The target is a YolD-like family protein from Halanaerobiaceae.

Target sequence: MLKDRGNKKWTGLMLTEHRKALRKIWEHRNDIDKPVLDEQQLERLDILIKEAIRDQFKVKMVYYDQRRLYELEGKVSIKGSSLYLDNKSLDKDNIIDLVLI

Starting nanobody, numbered sequentially along its chain: QVQLQESGGGLVQAGGSLRLSCAASGTIRISYVMGWYRQAPGKEREFVAAIYYDGSANYADSVKGRFTISRDNAKNTVYLQMNSLKPEDTAVYYCAVGDSGSGDDIRWKYWGQGTQVTVSS

Predicted starting complex, target first:
Amino acid sequence: MLKDRGNKKWTGLMLTEHRKALRKIWEHRNDIDKPVLDEQQLERLDILIKEAIRDQFKVKMVYYDQRRLYELEGKVSIKGSSLYLDNKSLDKDNIIDLVLI
Amino acid sequence: QVQLQESGGGLVQAGGSLRLSCAASGTIRISYVMGWYRQAPGKEREFVAAIYYDGSANYADSVKGRFTISRDNAKNTVYLQMNSLKPEDTAVYYCAVGDSGSGDDIRWKYWGQGTQVTVSS
């Protein structure tokens, strides 16, 4: 373990900054921009969400969160303006795809 | 793209009742809120009531206990049952549809042509 940081400190600082840059690239390697849905895609999602709530179907959902896509499963509900998947509060603008199961 | 058509307005004596209807054409999204505003001559348009997809509703203080808003999601129609009408309820009543978004504020996007309600003393 290096404890003396003279020239090793400057080399270690440069190596540390290089390592930080590489870690940042690796940590974000799977990041994506939020998918943009057109009007027809949004209408399809709305129809499926209503159907899932009305008929109490479970759904499988592709959900965008923190620059990643996740596949979630559960029942959709609504209270006032708020959508839920089971007990998880959803941002409706982050629902990318949905199928009834 | 939503078009709104109000009906049910008219002339009624004070203490009477009216039921307004507003039929929406086009897609009413689950996040959309349906509501009623009114505008008396020489006054600004004022909020009356709003109703969410799940049936929860908000009312202006001036109409609480007298007016009831309801919606039929299958028909994309909102109703305003107005009881115990007063002369100060005289106004043009406008149906409105807006998006509640992720915040609590409603962004009213679509408006009807309005229906006249006149309450005689």

All structures and binding changes described here were predicted by computer, and none was measured in the lab.

## Design 1

For the binder mutations Arg29 to Met, Ser31 to Asp and Tyr53 to Gly, the predicted binding verdict was strongly unfavorable against the starting design. Arg29 had formed a salt bridge with target Glu39, Ser31 had rested on target Lys92, and Tyr53 had lain against target Lys50 and Ile78. The variant could not be placed reliably. Losing both a charge pair and an aromatic ring was a plausible cause.

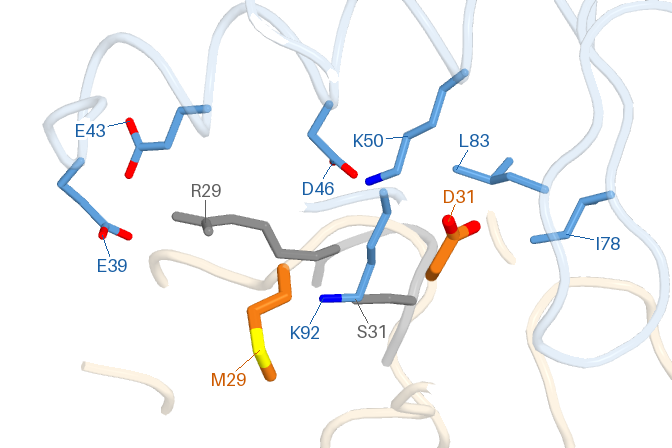
Arg29 to Met and Ser31 to Asp overlaid on the earlier pose, with old side chains gray, new ones orange and target residues, including Glu39, Asp46 and Lys92, blue. The close-ups each come from a single predicted structure, whose polar contacts are dashed; a bond that most other predictions lack is treated as absent in the text.

## Design 2

In predicted binding, the variant with Tyr52 to Arg, Asp54 to Gln and Ser100 to Gly was severely impaired. In the binder's CDR2, Tyr52 had covered target Gly80 and Ser81, while Asp54 had met target Lys79 and hydrogen-bonded to the Gly80 backbone. Ser100 had only grazed the target. No dependable pose emerged, but making CDR2 more positive beside a target lysine may have hurt.

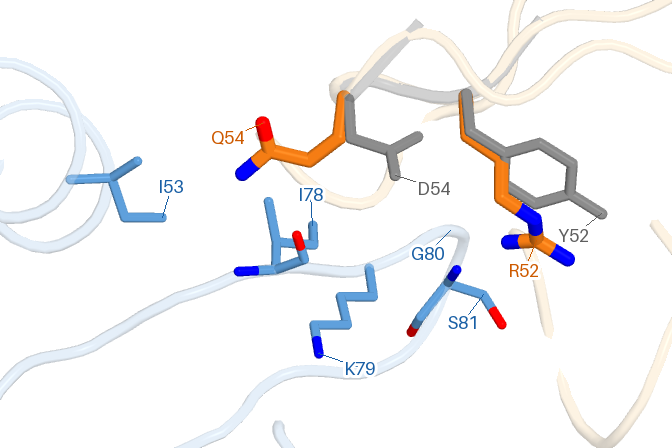
Asp54 to Gln and Tyr52 to Arg overlaid near target Lys79, Gly80 and Ser81.

## Design 3

With Tyr52 to Lys and Tyr53 to Asn, the nanobody was expected to bind far worse. Its two rings had covered target Lys50, Ile78, Gly80 and Ser81. A flexible cation and a small amide probably could not replace those broad surfaces, although the new complex was too uncertain to confirm this.

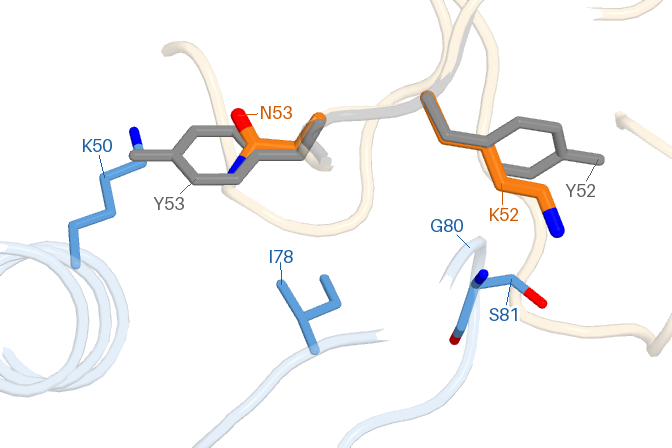
Tyr52 to Lys and Tyr53 to Asn overlaid near target Lys50, Ile78, Gly80 and Ser81.

## Design 4

Predicted affinity for the variant with Thr27 to Tyr, Asp54 to Met and Gly101 to Tyr fell sharply. Binder Thr27 and Gly101 had made only marginal contact, whereas Asp54 had bonded to the backbone of target Gly80. Methionine cannot supply an equivalent side-chain bond, which made it a suspect, but without a credible pose the two added rings could not be cleared.

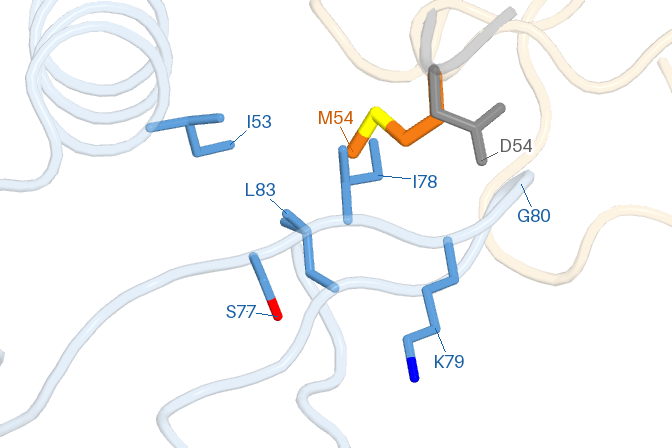
Asp54 to Met overlaid near target Ile78, Lys79 and Gly80.

## Design 5

Summed up briefly, the prediction for Tyr53 to Phe with Asp54 to Ala was much worse, leaving the starting design as the running best. Phenylalanine retained the ring that had met target Lys50 and Ile78, while alanine removed the polar group beside target Lys79 and Gly80. The latter looked like the larger chemical loss, though the binding geometry was unresolved and neither mutation was tested alone.

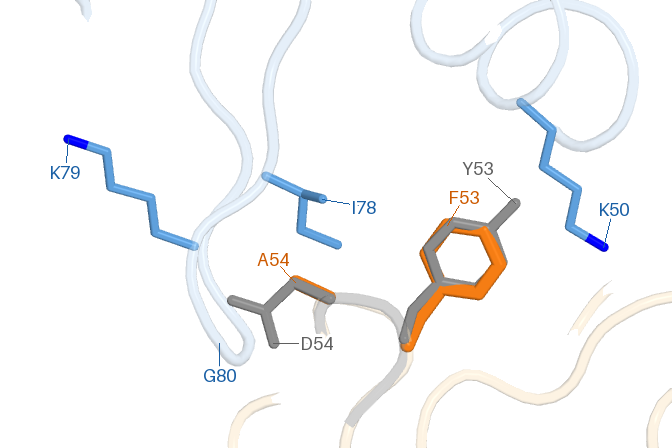
Tyr53 to Phe and Asp54 to Ala overlaid near target Lys50, Ile78, Lys79 and Gly80.

## Design 6

Ser31 to Leu and Gly101 to Asp yielded a tighter predicted binder, and both were carried into the new running best. Where serine had met only target Lys92, leucine also reached Ile78 and Leu83, and its backbone hydrogen-bonded to target Ser81. Binder Asp101 merely brushed target Ser82, so better filling of a hydrophobic patch seemed the likelier explanation.

The pose also shifted. Binder Arg29 traded its salt bridge with target Glu39 for one with Asp46, and binder Thr27 gained a hydrogen bond to Glu39. Binder Ile28 lost its backbone bond to target Lys50, and binder Ile30 left target Ile78.

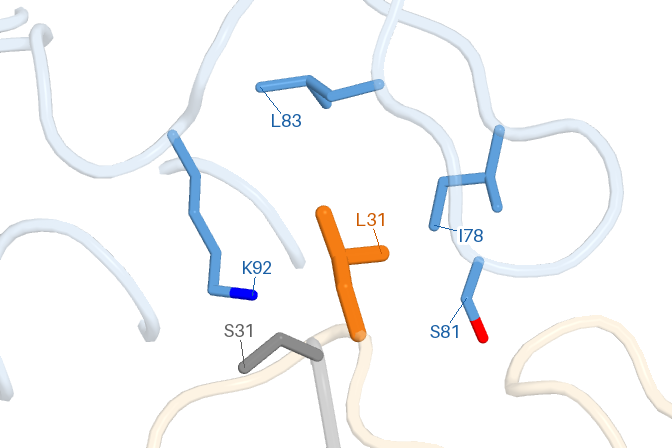
Ser31 to Leu with target Ile78, Ser81, Leu83 and Lys92.

## Design 7

For Arg29 to Leu, Val33 to Ile and Ser102 to Gly, the computed verdict was heavily unfavorable. Binder Arg29 had lain against target Leu42 and paired with target Asp46 and Asp93, while the other two positions were peripheral. Leucine cannot form those salt bridges and perhaps offered too little surface in exchange. There was no trustworthy pose to check this against.

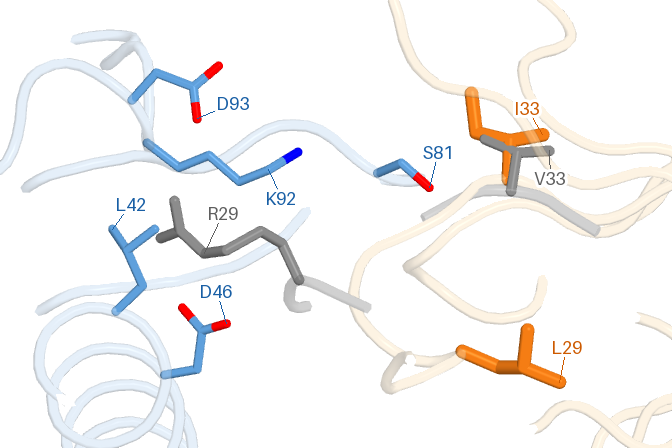
Arg29 to Leu and Val33 to Ile overlaid near target Leu42, Asp46, Ser81 and Asp93.

## Design 8

In modelled binding, the variant with Leu31 to Phe and Asp54 to Glu was impaired. Binder Phe31 still met target Ile78, Leu83 and Lys92 but lost the backbone bond to Ser81, and binder Glu54 kept a side-chain bond to target Gly80 without the backbone-to-backbone one. Links to target Glu39 and Asp93 also went, despite gains elsewhere. The larger side chains may have prevented close seating against the target loop.

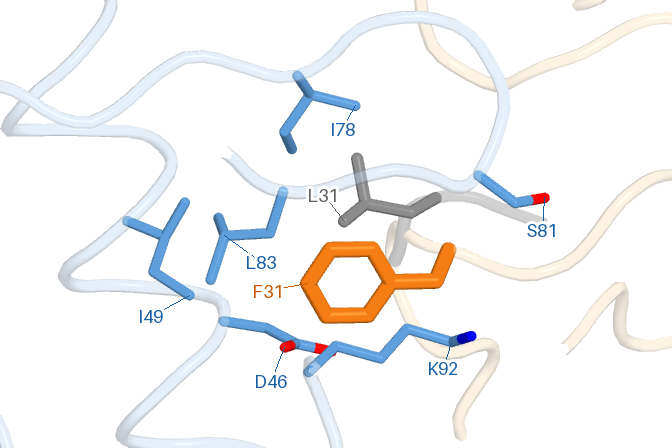
Leu31 to Phe with target Ile78, Ser81, Leu83 and Lys92.

## Design 9

With Ile30 to Trp and Asp104 to Tyr, the nanobody was predicted to bind about equally well, and neither was kept. Binder Trp30 retained contact with target Asp46, Ile49 and Lys50 and extended to Ile78 and Leu83, while binder Tyr104 settled against target Gly80. There was apparently room for a large ring at position 30, but the contacts did not explain why the extra packing brought no benefit.

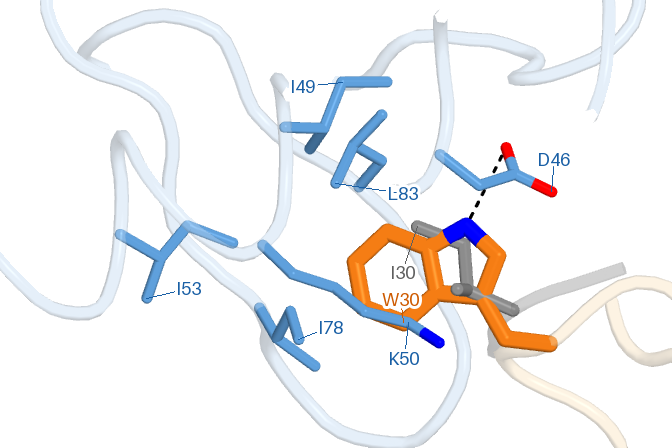
Ile30 to Trp with target Asp46, Ile49, Lys50, Ile78 and Leu83.

## Design 10

Predicted affinity for the variant with Tyr52 to Phe and Asp104 to Ala stayed about the same, so the running best stood. Binder Phe52 covered target Gly80, as tyrosine had, and also Ser81. Ala104 gave up only a faint contact with target Ser82. This suggested that the hydroxyl at position 52 was dispensable when the ring remained.

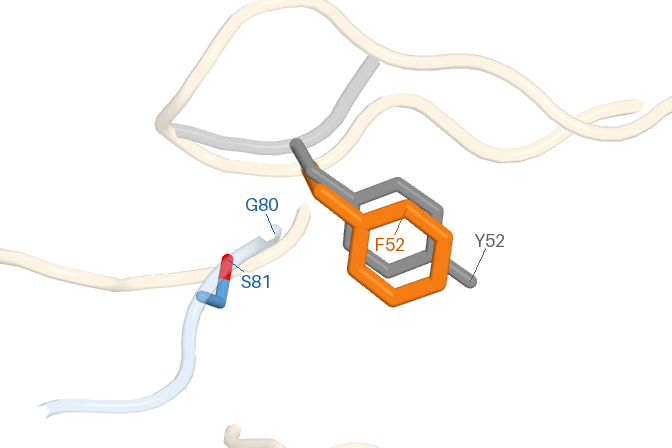
Tyr52 to Phe with target Gly80 and Ser81.

## Design 11

In short, Ile30 to Asp with Leu31 to Gln was predicted to be far worse. The original binder pair had supplied hydrocarbon to target Ile49, Ile78 and Leu83. The variant found no convincing placement, probably because burying polar groups there is costly and the new carboxylate would have sat beside target Asp46.

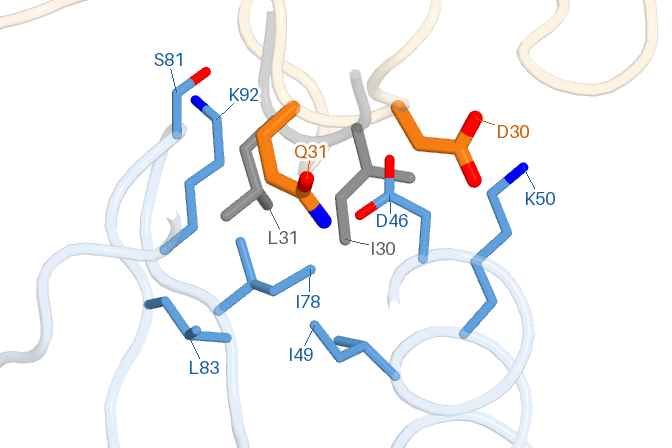
Leu31 to Gln and Ile30 to Asp overlaid near target Asp46, Ile49, Ile78 and Leu83.

## Design 12

For Ile30 to Tyr and Asp104 to Gly, the predicted verdict was very unfavorable. Binder Ile30 had nestled against target Asp46, Ile49 and Lys50, and the new contacts could not be assigned. Size alone was a poor explanation, since tryptophan had fitted. A buried hydroxyl, or a CDR3 loosened by glycine, might have been responsible.

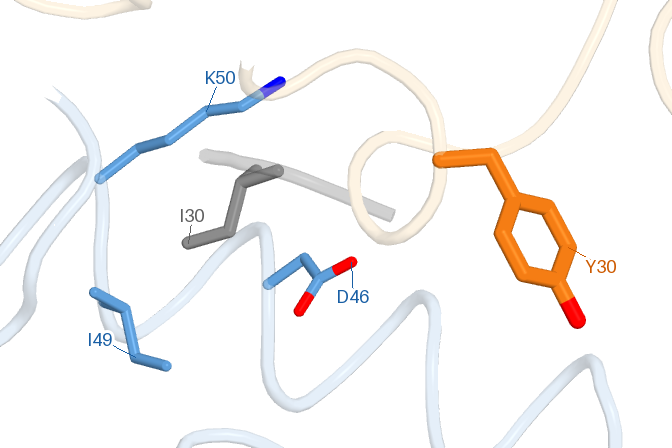
Ile30 to Tyr overlaid near target Asp46, Ile49 and Lys50.

## Design 13

In computed binding, the variant with Leu31 to Trp, Val33 to Leu and Ser102 to Gln was badly impaired. Binder Trp31 touched target Ser81, Leu83 and Lys92 but lost leucine's contact with Ile78 and backbone bond to Ser81. Binder Leu33 and Gln102 made no lasting contact. The pose shifted, giving up links to target Glu39 and Asp93 while gaining others. As with phenylalanine, a ring at position 31 seemed to fit less well than leucine.

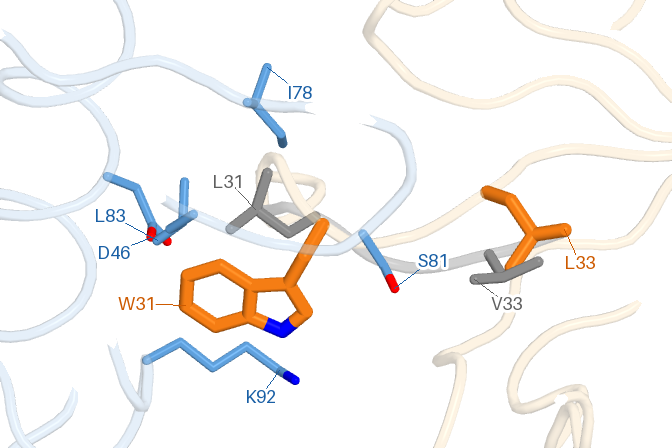
Leu31 to Trp and Val33 to Leu with target Ile78, Ser81, Leu83 and Lys92.

## Design 14

With Leu31 to Ser, Tyr53 to Phe and Ser100 to Asp, the nanobody was expected to bind much worse. Serine removed the hydrocarbon that had reached target Ile78 and Leu83, and no reliable pose remained. Yet the starting design had docked with Ser31, so losing the hydroxyl of binder Tyr53 or adding a charge near target Ser81 may also have mattered.

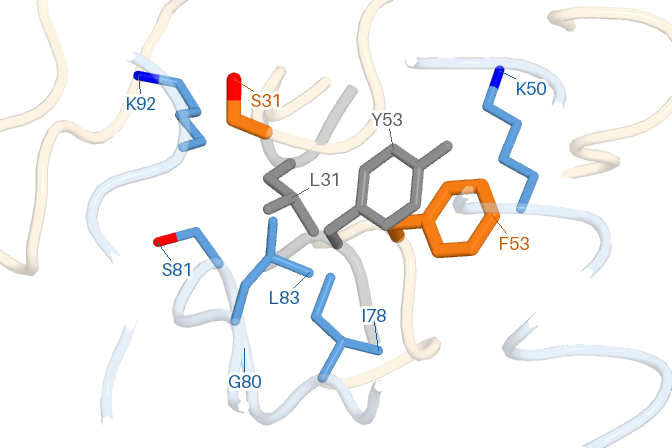
Tyr53 to Phe and Leu31 to Ser with target Ile78, Gly80, Ser81 and Leu83.

## Design 15

Predicted affinity for the variant with Ile28 to Leu and Asp54 to Ser dropped steeply. Binder Ile28 had only skimmed target Asp46, whereas Asp54 had held target Gly80 through both backbone and side chain. The variant's placement was uncertain, but the shorter, uncharged serine may have been unable to maintain that hold.

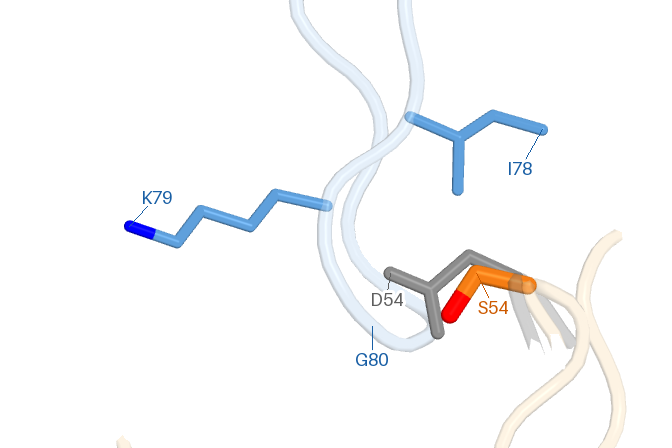
Asp54 to Ser overlaid near target Ile78, Lys79 and Gly80.

## Design 16

Arg29 to Tyr and Asp99 to Glu, applied to Design 6, yielded a tighter predicted binder that became the running best. Binder Tyr29 lay along the target helix on Leu42, Glu43 and Asp46, giving up arginine's salt bridges to Asp46 and Asp93. Binder Glu99 lost the bridge that aspartate had made to target Lys92. Meanwhile, binder Thr27 moved from target Glu39 to Glu43, and binder Ile28 regained its backbone bond to target Lys50. A closer fit along the helix may have outweighed the charge pairs, which often contribute little when exposed to water.

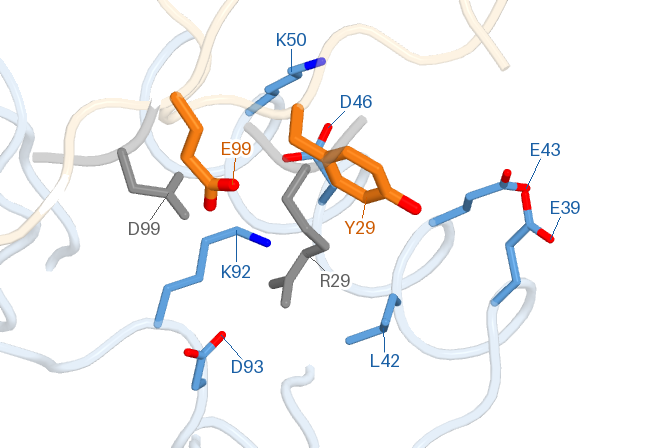
Arg29 to Tyr and Asp99 to Glu with target Leu42, Glu43, Asp46, Lys92 and Asp93.

## Design 17

In a word, the prediction for Thr27 to Tyr, Tyr32 to Asp and Ser56 to Thr was better, and all three entered the running best. Threonine at binder position 27 had engaged only target Glu43. Tyrosine spread over Glu43, Asp46 and Ile47, hydrogen-bonding to Asp46, Lys50 and the Ile47 backbone. Binder position 32 still made no steady contact, and 56 still only grazed target Gly80.

Tyr27 was therefore the likeliest contributor, though it was not isolated. It had also appeared in Design 4, where its companion mutations or the earlier CDR1 sequence may have masked its value.

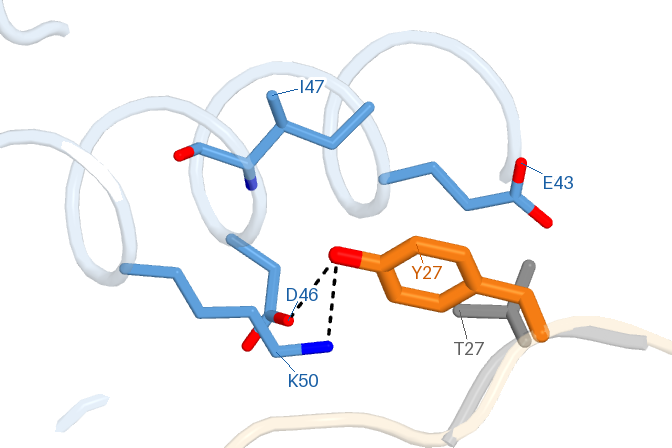
Thr27 to Tyr with target Glu43, Asp46, Ile47 and Lys50.

## Design 18

For Tyr27 to Thr and Tyr29 to Arg, the computed verdict was strongly unfavorable. Binder Thr27 retreated to target Glu43 alone, and binder Ile28 lost its backbone bond to target Lys50. Arg29 recovered its salt bridges to target Asp46 and Asp93, but these did not compensate. Because binder Asp32, Thr56 and Glu99 remained, the reversal showed that the two tyrosines mattered as a pair, without separating their shares.

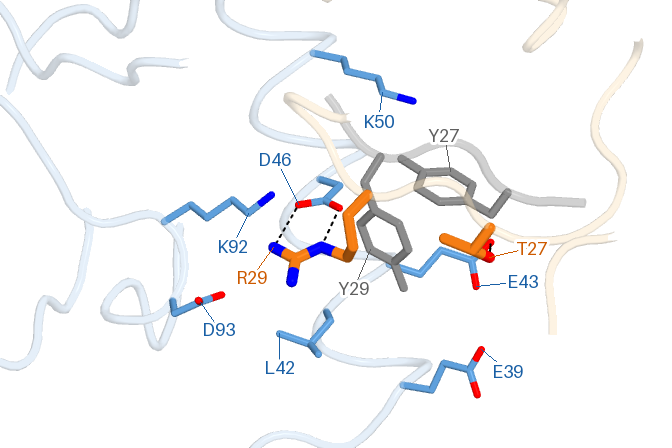
Tyr29 to Arg and Tyr27 to Thr with target Leu42, Glu43, Asp46, Lys50 and Asp93.

## The resulting binder

Design 17 was the best overall, with a confidently modelled interface and far better predicted binding than the start. It carried Thr27 to Tyr, Arg29 to Tyr, Ser31 to Leu, Tyr32 to Asp, Ser56 to Thr, Asp99 to Glu and Gly101 to Asp.

Final sequence: QVQLQESGGGLVQAGGSLRLSCAASGYIYILDVMGWYRQAPGKEREFVAAIYYDGTANYADSVKGRFTISRDNAKNTVYLQMNSLKPEDTAVYYCAVGESDSGDDIRWKYWGQGTQVTVSS

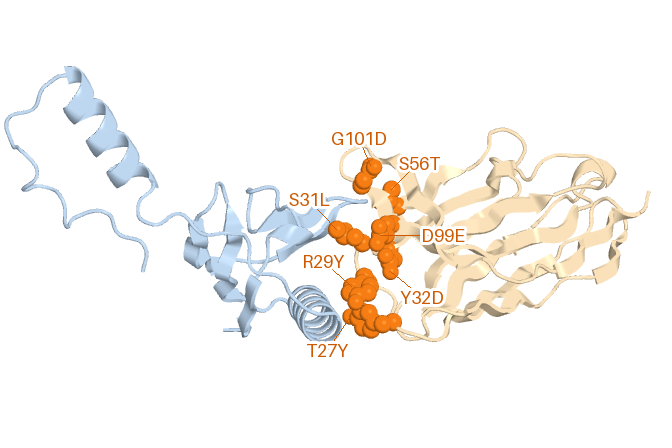
The whole final complex, with the target pale blue, the binder pale orange and side chains that differ from the start as orange spheres.

## What this target wants

The predictions favored a CDR1 that covered the target helix from Leu42 to Lys50, with tyrosines at binder positions 27 and 29 and backbone hydrogen bonds from 28 and 30. Beside them, the target's Ile49, Ile78 and Leu83 patch suited hydrophobic side chains: isoleucine at binder position 30, with tryptophan tolerated, and leucine at 31.

In CDR2, they favored an aromatic ring at 52 over target Gly80 and Ser81, tyrosine at 53 against target Lys50 and Ile78, and aspartate at 54 bonded to the target's Gly80 backbone. CDR3 made little direct contact, and its Asp104 had been replaceable in an earlier background.

The choices to avoid were polar or bulky aromatic residues at binder position 31, aspartate or tyrosine at 30, positive charge at 52, and replacement of Tyr53 or Asp54. These warnings remain inferences, because every design combined mutations. Along the acidic target helix, the predictions favored broad aromatic packing with hydrogen bonds over restoring salt bridges.